A surface made mostly of beta strands asks a binder for two kinds of chemistry at once: exposed backbone groups need well-aligned hydrogen-bond partners, while the greasy, polar and charged side chains around them each need a suitable neighbour. That is the problem at this site on an HTH LytTR-type domain-containing protein from Betaproteobacteria, and the binder facing it is a 114-residue nanobody. Every structure and every effect on binding described here comes from computation, with no experiment behind it.

The target sequence is: MESAIGWEAAHRGPESTSKRRRLALKSGSRTFLVDVEQVDWVEAAGNYLVFHAGRERYTVRLTMREMEPRLAAANIVRIHKSTFVNLDRVKSIEPIHAGDHLVTLQDGTELVMSRTYRPRVNAALFLDDSPR

The starting nanobody is: QVQLQESGGGLVQAGGSLRLSCAASGSVTSLNSMGWYRQAPGKQREFVAISAARHVAYAGSVKGRFTISRDNAKNTVYLQMNSLEPEDTAVYYCNVKRDGVDYWGQGTQVTVSA

Here is the predicted structure of the unmutated complex.
């Protein structure tokens, strides 16, 4: 309870506990407010990004380059020229060939991490152990 | 458990083409990766190609000549091999990776004659 995270958030009325970091994802004429923490992975498809959040798929006109710094702040890092992954959703990483690795998510999705992106993924994994 | 059945190997002249197939049964979904490895006489098994959920990767020696593709409705992976060279001669093995475990087929022989 004292170590219960809620005591600091709930008793000071931090409506921030009810406010989650959200992305405004415009898909067609609709704008979706998506908790960034619920995003599992993101892929590029032509001039669009597809955000995978559970069973939901949000197709938005954004580029990998423009989204990379924003997603990195939420532990969603680039693993491939066309893919971001939420490191909190990663179950395992194993080598394939020539520095490429297979990334398996908790839901069983298997993605390729190319060797070019391995250093930044390694850095992000170590930074997750930083004290807060 | 996963079972893999390769087919499509054979003898072909250099410059020719072959298409390998591998049907998977058991606990395999479209989310799992499927791939191809090969083993030439006197050499270690080596990576050829993999098809993960949205991406493919190739060994440098086959890039541009081989194409991996997948039919998720049939749980079948294909390897289209074009511009075959004698050094492509090997037993080709289908592979599925699932929960950190590699599953292998029995292999299919590809022989490329000069």
């Amino acid at each position: 309870m004292e170590s219960a995270i809620g005591w600091e958030a709930a008793h000071r009325g931090p409506e921030s506990t009810s406010k989650r970091r959200r992305l405004a994802l415009k898909s067609g004429s609709r704008t979706f407010l998506v908790d960034v923490e619920q995003v599992d992975w993101v892929e590029a498809a032509g001039n669009y990004l597809v955000f995978h959040a559970g069973r939901e798929r949000y197709t938005v006109r954004l580029t990998m380059r423009e989204m990379e710094p924003r997603l990195a702040a939420a532990n969603i890092v680039r693993i491939h020229k066309s893919t971001f992954v939420n490191l909190d959703r990663v179950k395992s990483i194993e080598p394939i060939h020539a520095g490429d690795h297979l990334v398996t998510l908790q839901d069983g999705t298997e993605l390729v991490m190319s060797r070019t992106y391995r250093p930044r993924v390694n850095a992000a994994l170590f930074l997750d152990d930083s004290p807060r | 458990q996963v079972q893999l059945q390769e087919s499509g190997g054979g003898l072909v002249q250099a410059g020719g083409s072959l298409r390998l197939s591998c049907a998977a049964s058991g606990s395999v979904t479209s989310l799992n990766s499927m791939g191809w490895y090969r083993q030439a006489p006197g050499k270690q098994r080596e990576f050829v190609a993999i098809s993960a959920a949205r991406h493919v990767a190739y060994a440098g020696s086959v890039k541009g000549r081989f194409t991996i593709s997948r039919d998720n409705a049939k749980n079948t992976v294909y390897l289209q091999m074009n511009s075959l060279e004698p050094e492509d001669t090997a037993v080709y093995y289908c592979n599925v990776k699932r929960d950190g475990v590699d599953y292998w087929g029995q292999g299919t022989q590809v022989t490329v004659s000069a």

Residues are numbered sequentially along each chain, without an antibody numbering scheme. In the starting model, the binder's L31 and S33 in CDR1 and A53 in CDR2 hydrogen-bond to target E110. Binder F47 and I50 rest on target I96, binder R54 lies against target W41 and E43, and binder H55 sits among target H80, T83, L111 and V112. Each step makes one substitution in the current lead, the best design up to that point.

We begin with A52->T in CDR2, which gives no real change in predicted binding. The alanine rests on target L111, whereas the threonine only grazes target L102, E110, L111 and V112, and binder R54 picks up a contact with L111. These small shifts may cancel out. The starting design remains the current lead.

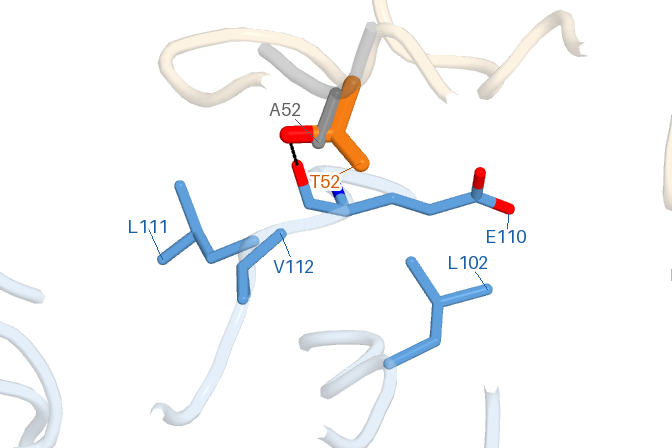
A52->T is shown beside target L102, E110, L111 and V112, with the old side chain in gray, the new one in orange and the target residues in blue. Throughout, dashed lines are the polar contacts of just the one model drawn; the text goes by what most predictions agree on, which may be fewer bonds.

For binding to the target, R54->V in CDR2 is predicted to be beneficial. The arginine lies against target W41 and forms a salt bridge with E43; the valine keeps only the W41 contact. An exposed salt bridge often gains little over leaving its charges in water, so a compact side chain may cover the tryptophan at less cost than a long, flexible one. V54 is carried forward.

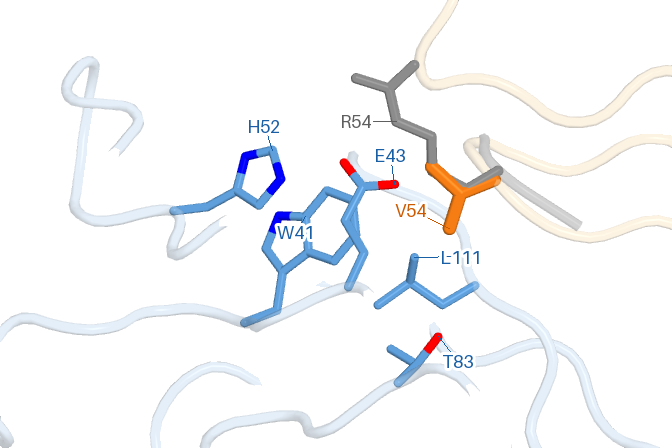
R54->V is shown with target W41, E43, H52, T83 and L111.

Once K97->H is made in CDR3, the binder is expected to grip the target more loosely than the current lead does. The histidine keeps the lysine's contact with target L102 and adds a hydrogen bond to target E94. Elsewhere, however, binder H55 loses its packing against target T83 and L111 and its bond to the V112 backbone, which probably outweighs the gain. K97 stays.

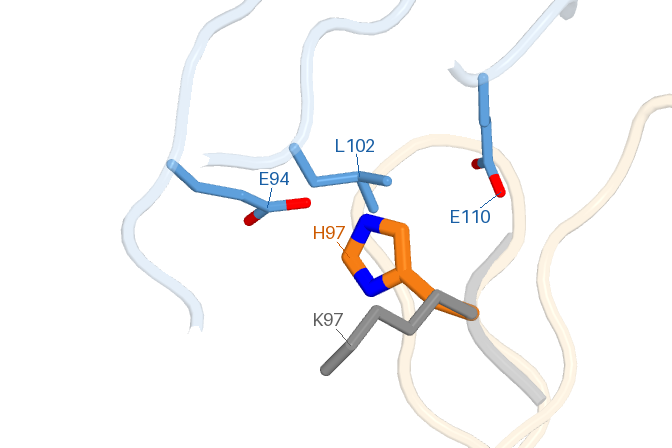
Binder K97->H is shown with target E94, L102 and E110.

With H55->L in CDR2, computed affinity falls far below that of the current lead. The histidine fits among target H80, T83, L111 and V112, hydrogen-bonding to T83 and to the backbone of V112. Leucine touches only H80 and V112, and its side chain cannot form hydrogen bonds, so it may cover polar groups without satisfying them. The substitution is dropped.

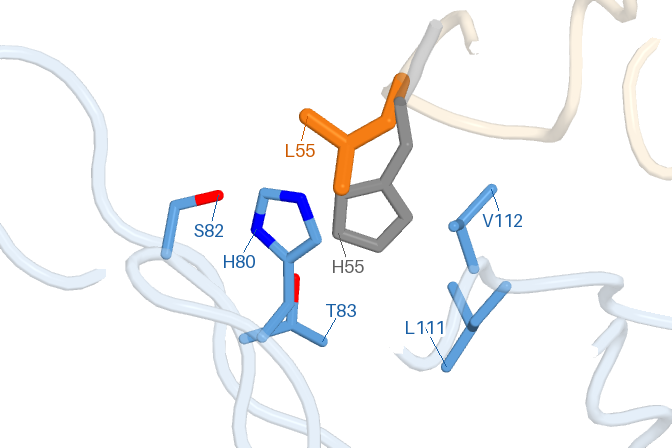
H55->L is shown with target H80, S82, T83, L111 and V112.

H55->V makes a worse binder in the model. Like leucine, valine keeps contact with target H80 and V112 but gives up T83, L111 and the hydrogen bonds. The penalty is smaller than for leucine, yet a similar loss with differently shaped hydrocarbons suggests that the missing polarity matters. The current lead is unchanged.

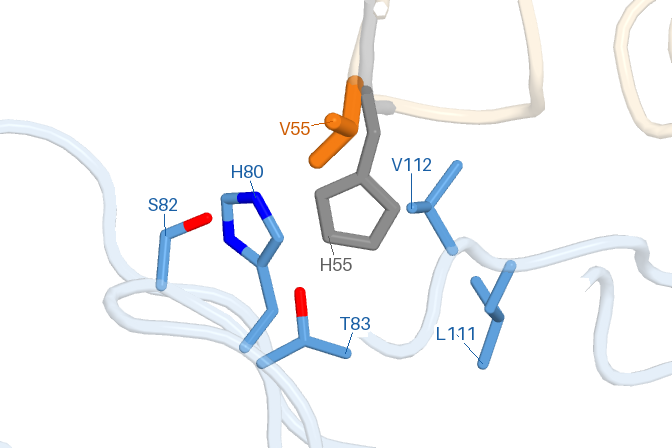
H55->V is shown among target H80, S82, T83, L111 and V112.

For predicted binding, H55->N is beneficial. Asparagine preserves the hydrogen bonds to target T83 and the V112 backbone, and still nestles against H80, L111 and V112. Its neighbours also engage: the backbone of binder V56 now bonds to target H80, and binder A57 meets target V112. The smaller amide seems to do the histidine's polar job while letting the loop settle closer. N55 joins V54 in the current lead.

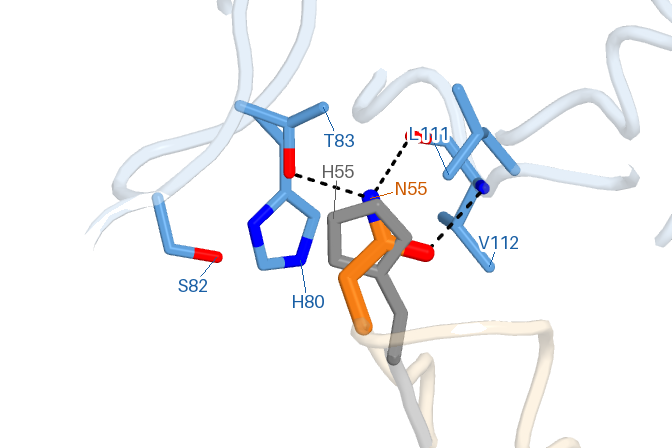
H55->N is shown with target H80, S82, T83, L111 and V112.

When A52->T is made on this new background, the binder is expected to hold the target far more loosely than the current lead does. Threonine adds contact with target E110 to the existing one with L111, but the backbone-to-backbone bond between binder A53 and E110 disappears, and binder N55 comes away from L111. The same substitution is neutral in the starting design, so the loop may now have less room for a branched side chain. A52 is retained.

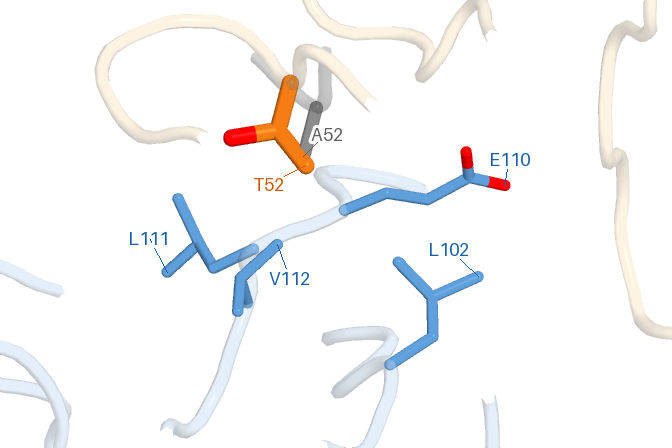
A52->T is shown with target L102, E110, L111 and V112.

With V56->T in CDR2, modelled affinity roughly matches that of the current lead. Either residue bonds to target H80 through its backbone, and the new hydroxyl finds no steady partner on the target, which would explain the indifference. V56 stays.

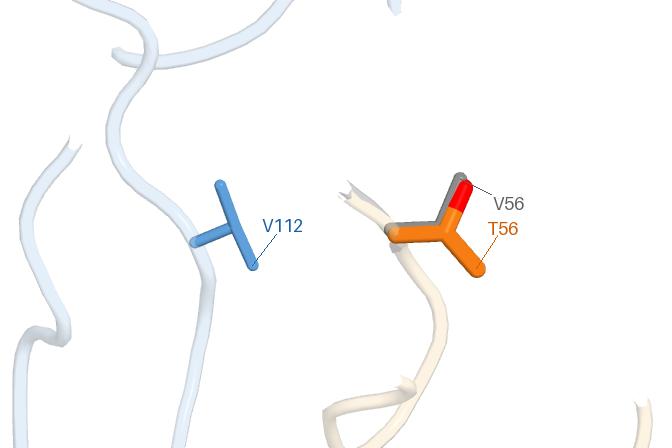
V56->T is shown beside target V112.

R98->L in CDR3 brings essentially no change in predicted binding. Neither the arginine nor the leucine makes a lasting contact with the target, so even removing a charge appears to matter little here. The current lead keeps R98.

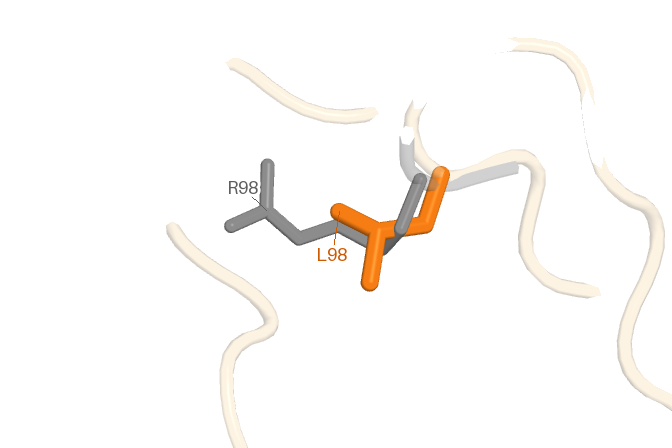
R98->L is shown with no target residue close enough to be drawn.

For binding to the target, A57->H in CDR2 is computed to be strongly detrimental. The histidine keeps the alanine's contact with target V112 and also touches and hydrogen-bonds to target D100, while binder K97 gains contact with target L102. The one visible loss is the packing of binder N55 against target L111. The larger ring may unseat that part of the loop, though the contacts hardly account for so large a drop. A57 remains.

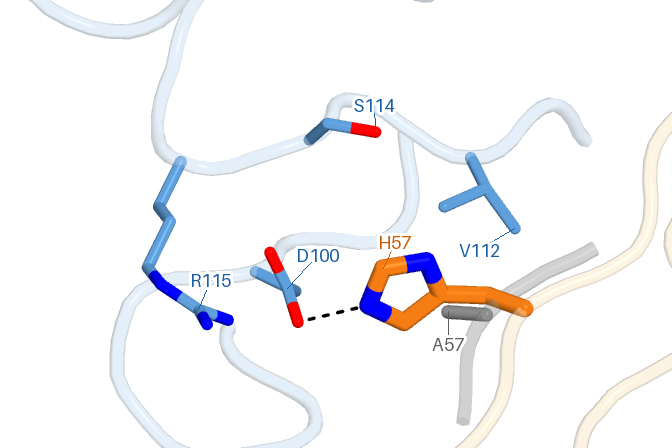
A57->H is shown with target D100, V112, S114 and R115.

Once V56->P is made, the predicted grip is looser than that of the current lead. Proline has no backbone NH and restricts the shape of the chain; the backbone bond to target H80 goes, leaving only a glancing contact with V112. Binder N55 gains a hydrogen bond to target S82 but loses L111 and its bond to the V112 backbone. Since threonine is tolerated, it is probably the main chain that matters at position 56. Valine is kept.

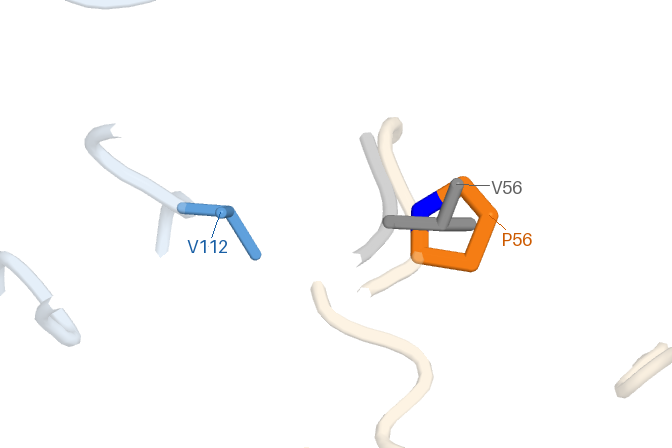
V56->P is shown beside target V112.

The V54->Y variant has a computed affinity about level with the current lead. In that lead the valine touches target E43 as well as W41. Tyrosine keeps W41 and exchanges E43 for target T109 and L111, and binder N32 gains a hydrogen bond to target E110. The wider reach brings no net advantage, and the substitution is not carried forward.

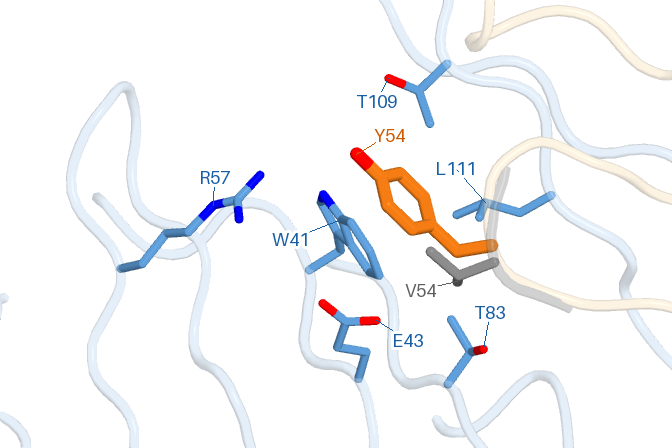
V54->Y is shown with target W41, E43, R57, T83, T109 and L111.

V54->T leaves predicted binding about where it is. Threonine has nearly the shape of valine and lies against the same target residues, W41 and E43, adding a hydrogen bond to E43. That bond may only repay the cost of taking water away from the hydroxyl and the carboxylate. V54 stays.

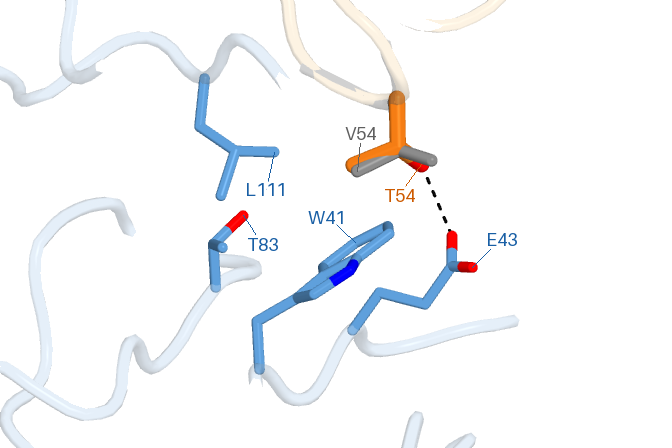
V54->T is shown with target W41, E43, T83 and L111.

For modelled binding, S33->N in CDR1 is beneficial. Serine hydrogen-bonds to target E110 through its backbone and its side chain; asparagine does the same and also reaches target L102. Binder N32 comes to rest against E110, although binder A57 loses its contact with target V112. The likely gain is closer packing around an intact polar anchor. N33 enters the current lead alongside V54 and N55.

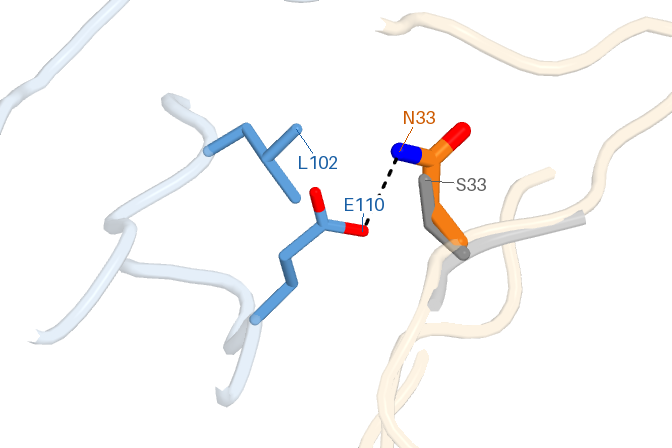
S33->N is shown with target L102 and E110.

With V54->L in place, the binder is expected to hold on less tightly than the current lead. Leucine touches target W41 and E43 just as valine does, so the contacts do not explain the result. Size alone is an unlikely cause, given that tyrosine is tolerated on the earlier background. The valine is retained.

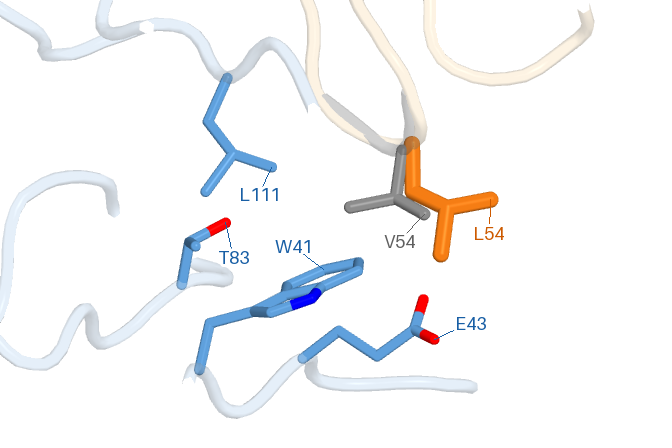
V54->L is shown with target W41, E43, T83 and L111.

In the I50->W variant, predicted affinity is far below that of the current lead. The isoleucine, in CDR2, makes a hydrophobic contact with target I96. With tryptophan the model cannot place the binder reliably, so there are no new contacts to interpret. The indole may simply be too bulky for the space. I50 stays.

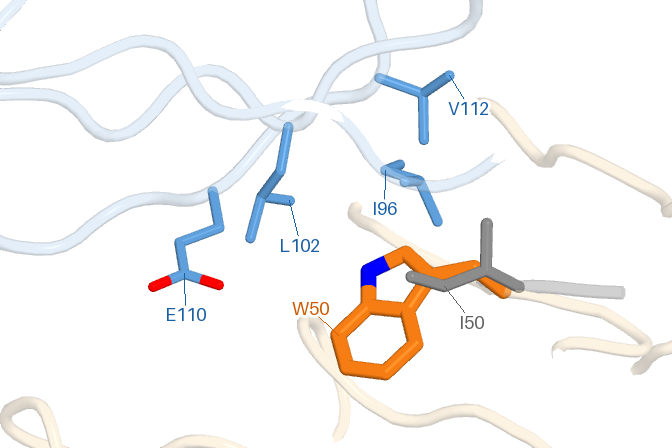
I50->W is shown with target I96, L102, E110 and V112.

N55->M gives a much worse binder by prediction. No trustworthy arrangement of the complex emerges, but a methionine side chain cannot replace the asparagine's hydrogen bonds to target T83 and the V112 backbone. Together with leucine and valine at this position, it points to a need for a polar group. N55 is kept.

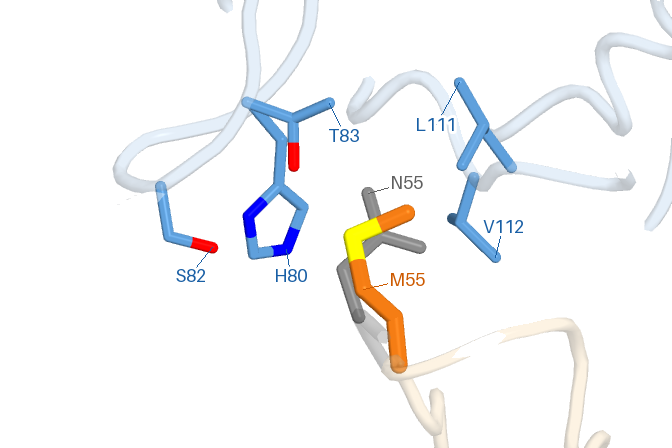
N55->M is shown with target H80, S82, T83, L111 and V112.

V54->T, now made with N33 present, is predicted to be neutral for binding. Threonine again takes over the valine's contacts with target W41 and E43, this time without a hydrogen bond to E43. A similar outcome with and without that bond suggests that it contributes little. The current lead stands.

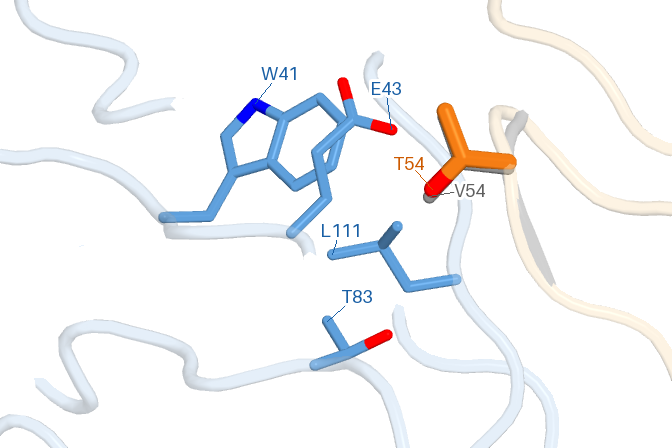
V54->T is shown beside target W41, E43, T83 and L111.

The best design overall carries S33->N, R54->V and H55->N. It is predicted to bind far better than the starting nanobody, and its interface is modelled with confidence.

Its sequence is: QVQLQESGGGLVQAGGSLRLSCAASGSVTSLNNMGWYRQAPGKQREFVAISAAVNVAYAGSVKGRFTISRDNAKNTVYLQMNSLEPEDTAVYYCNVKRDGVDYWGQGTQVTVSA

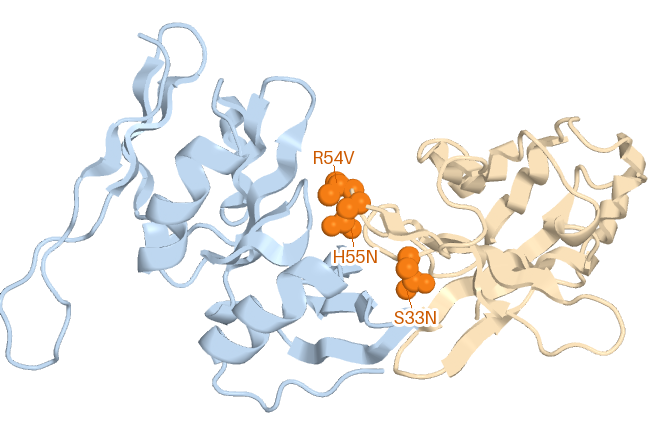
The whole final complex is shown with the target in pale blue, the binder in pale orange and the side chains that differ from the start as orange spheres.

What the predictions favor against this target is a binder that keeps its backbone close to the strands and fills in around it with compact side chains. Target E110 is the hub, bonded by the backbones of binder L31 and A53 and by position 33, where asparagine does better than serine and also reaches target L102. Binder position 55 needs a polar side chain that can bond to target T83 and the V112 backbone, with asparagine the best of those tried. Position 54 covers target W41 well with valine, and about equally with threonine or tyrosine, while arginine and leucine fare worse. Binder F47 and I50 supply hydrophobic cover for target I96, although F47 is untested.

On the binder, the predictions argue against a nonpolar residue at 55, proline at 56, and added bulk in the form of tryptophan at 50, histidine at 57 or, once V54 and N55 are present, threonine at 52. New hydrogen bonds to the target's outlying acids, E43, E94 and D100, bring no net gain in the variants that make them. A new contact is best judged by whether the backbone pairing with target E110 and the fit of binder residue 55 survive it.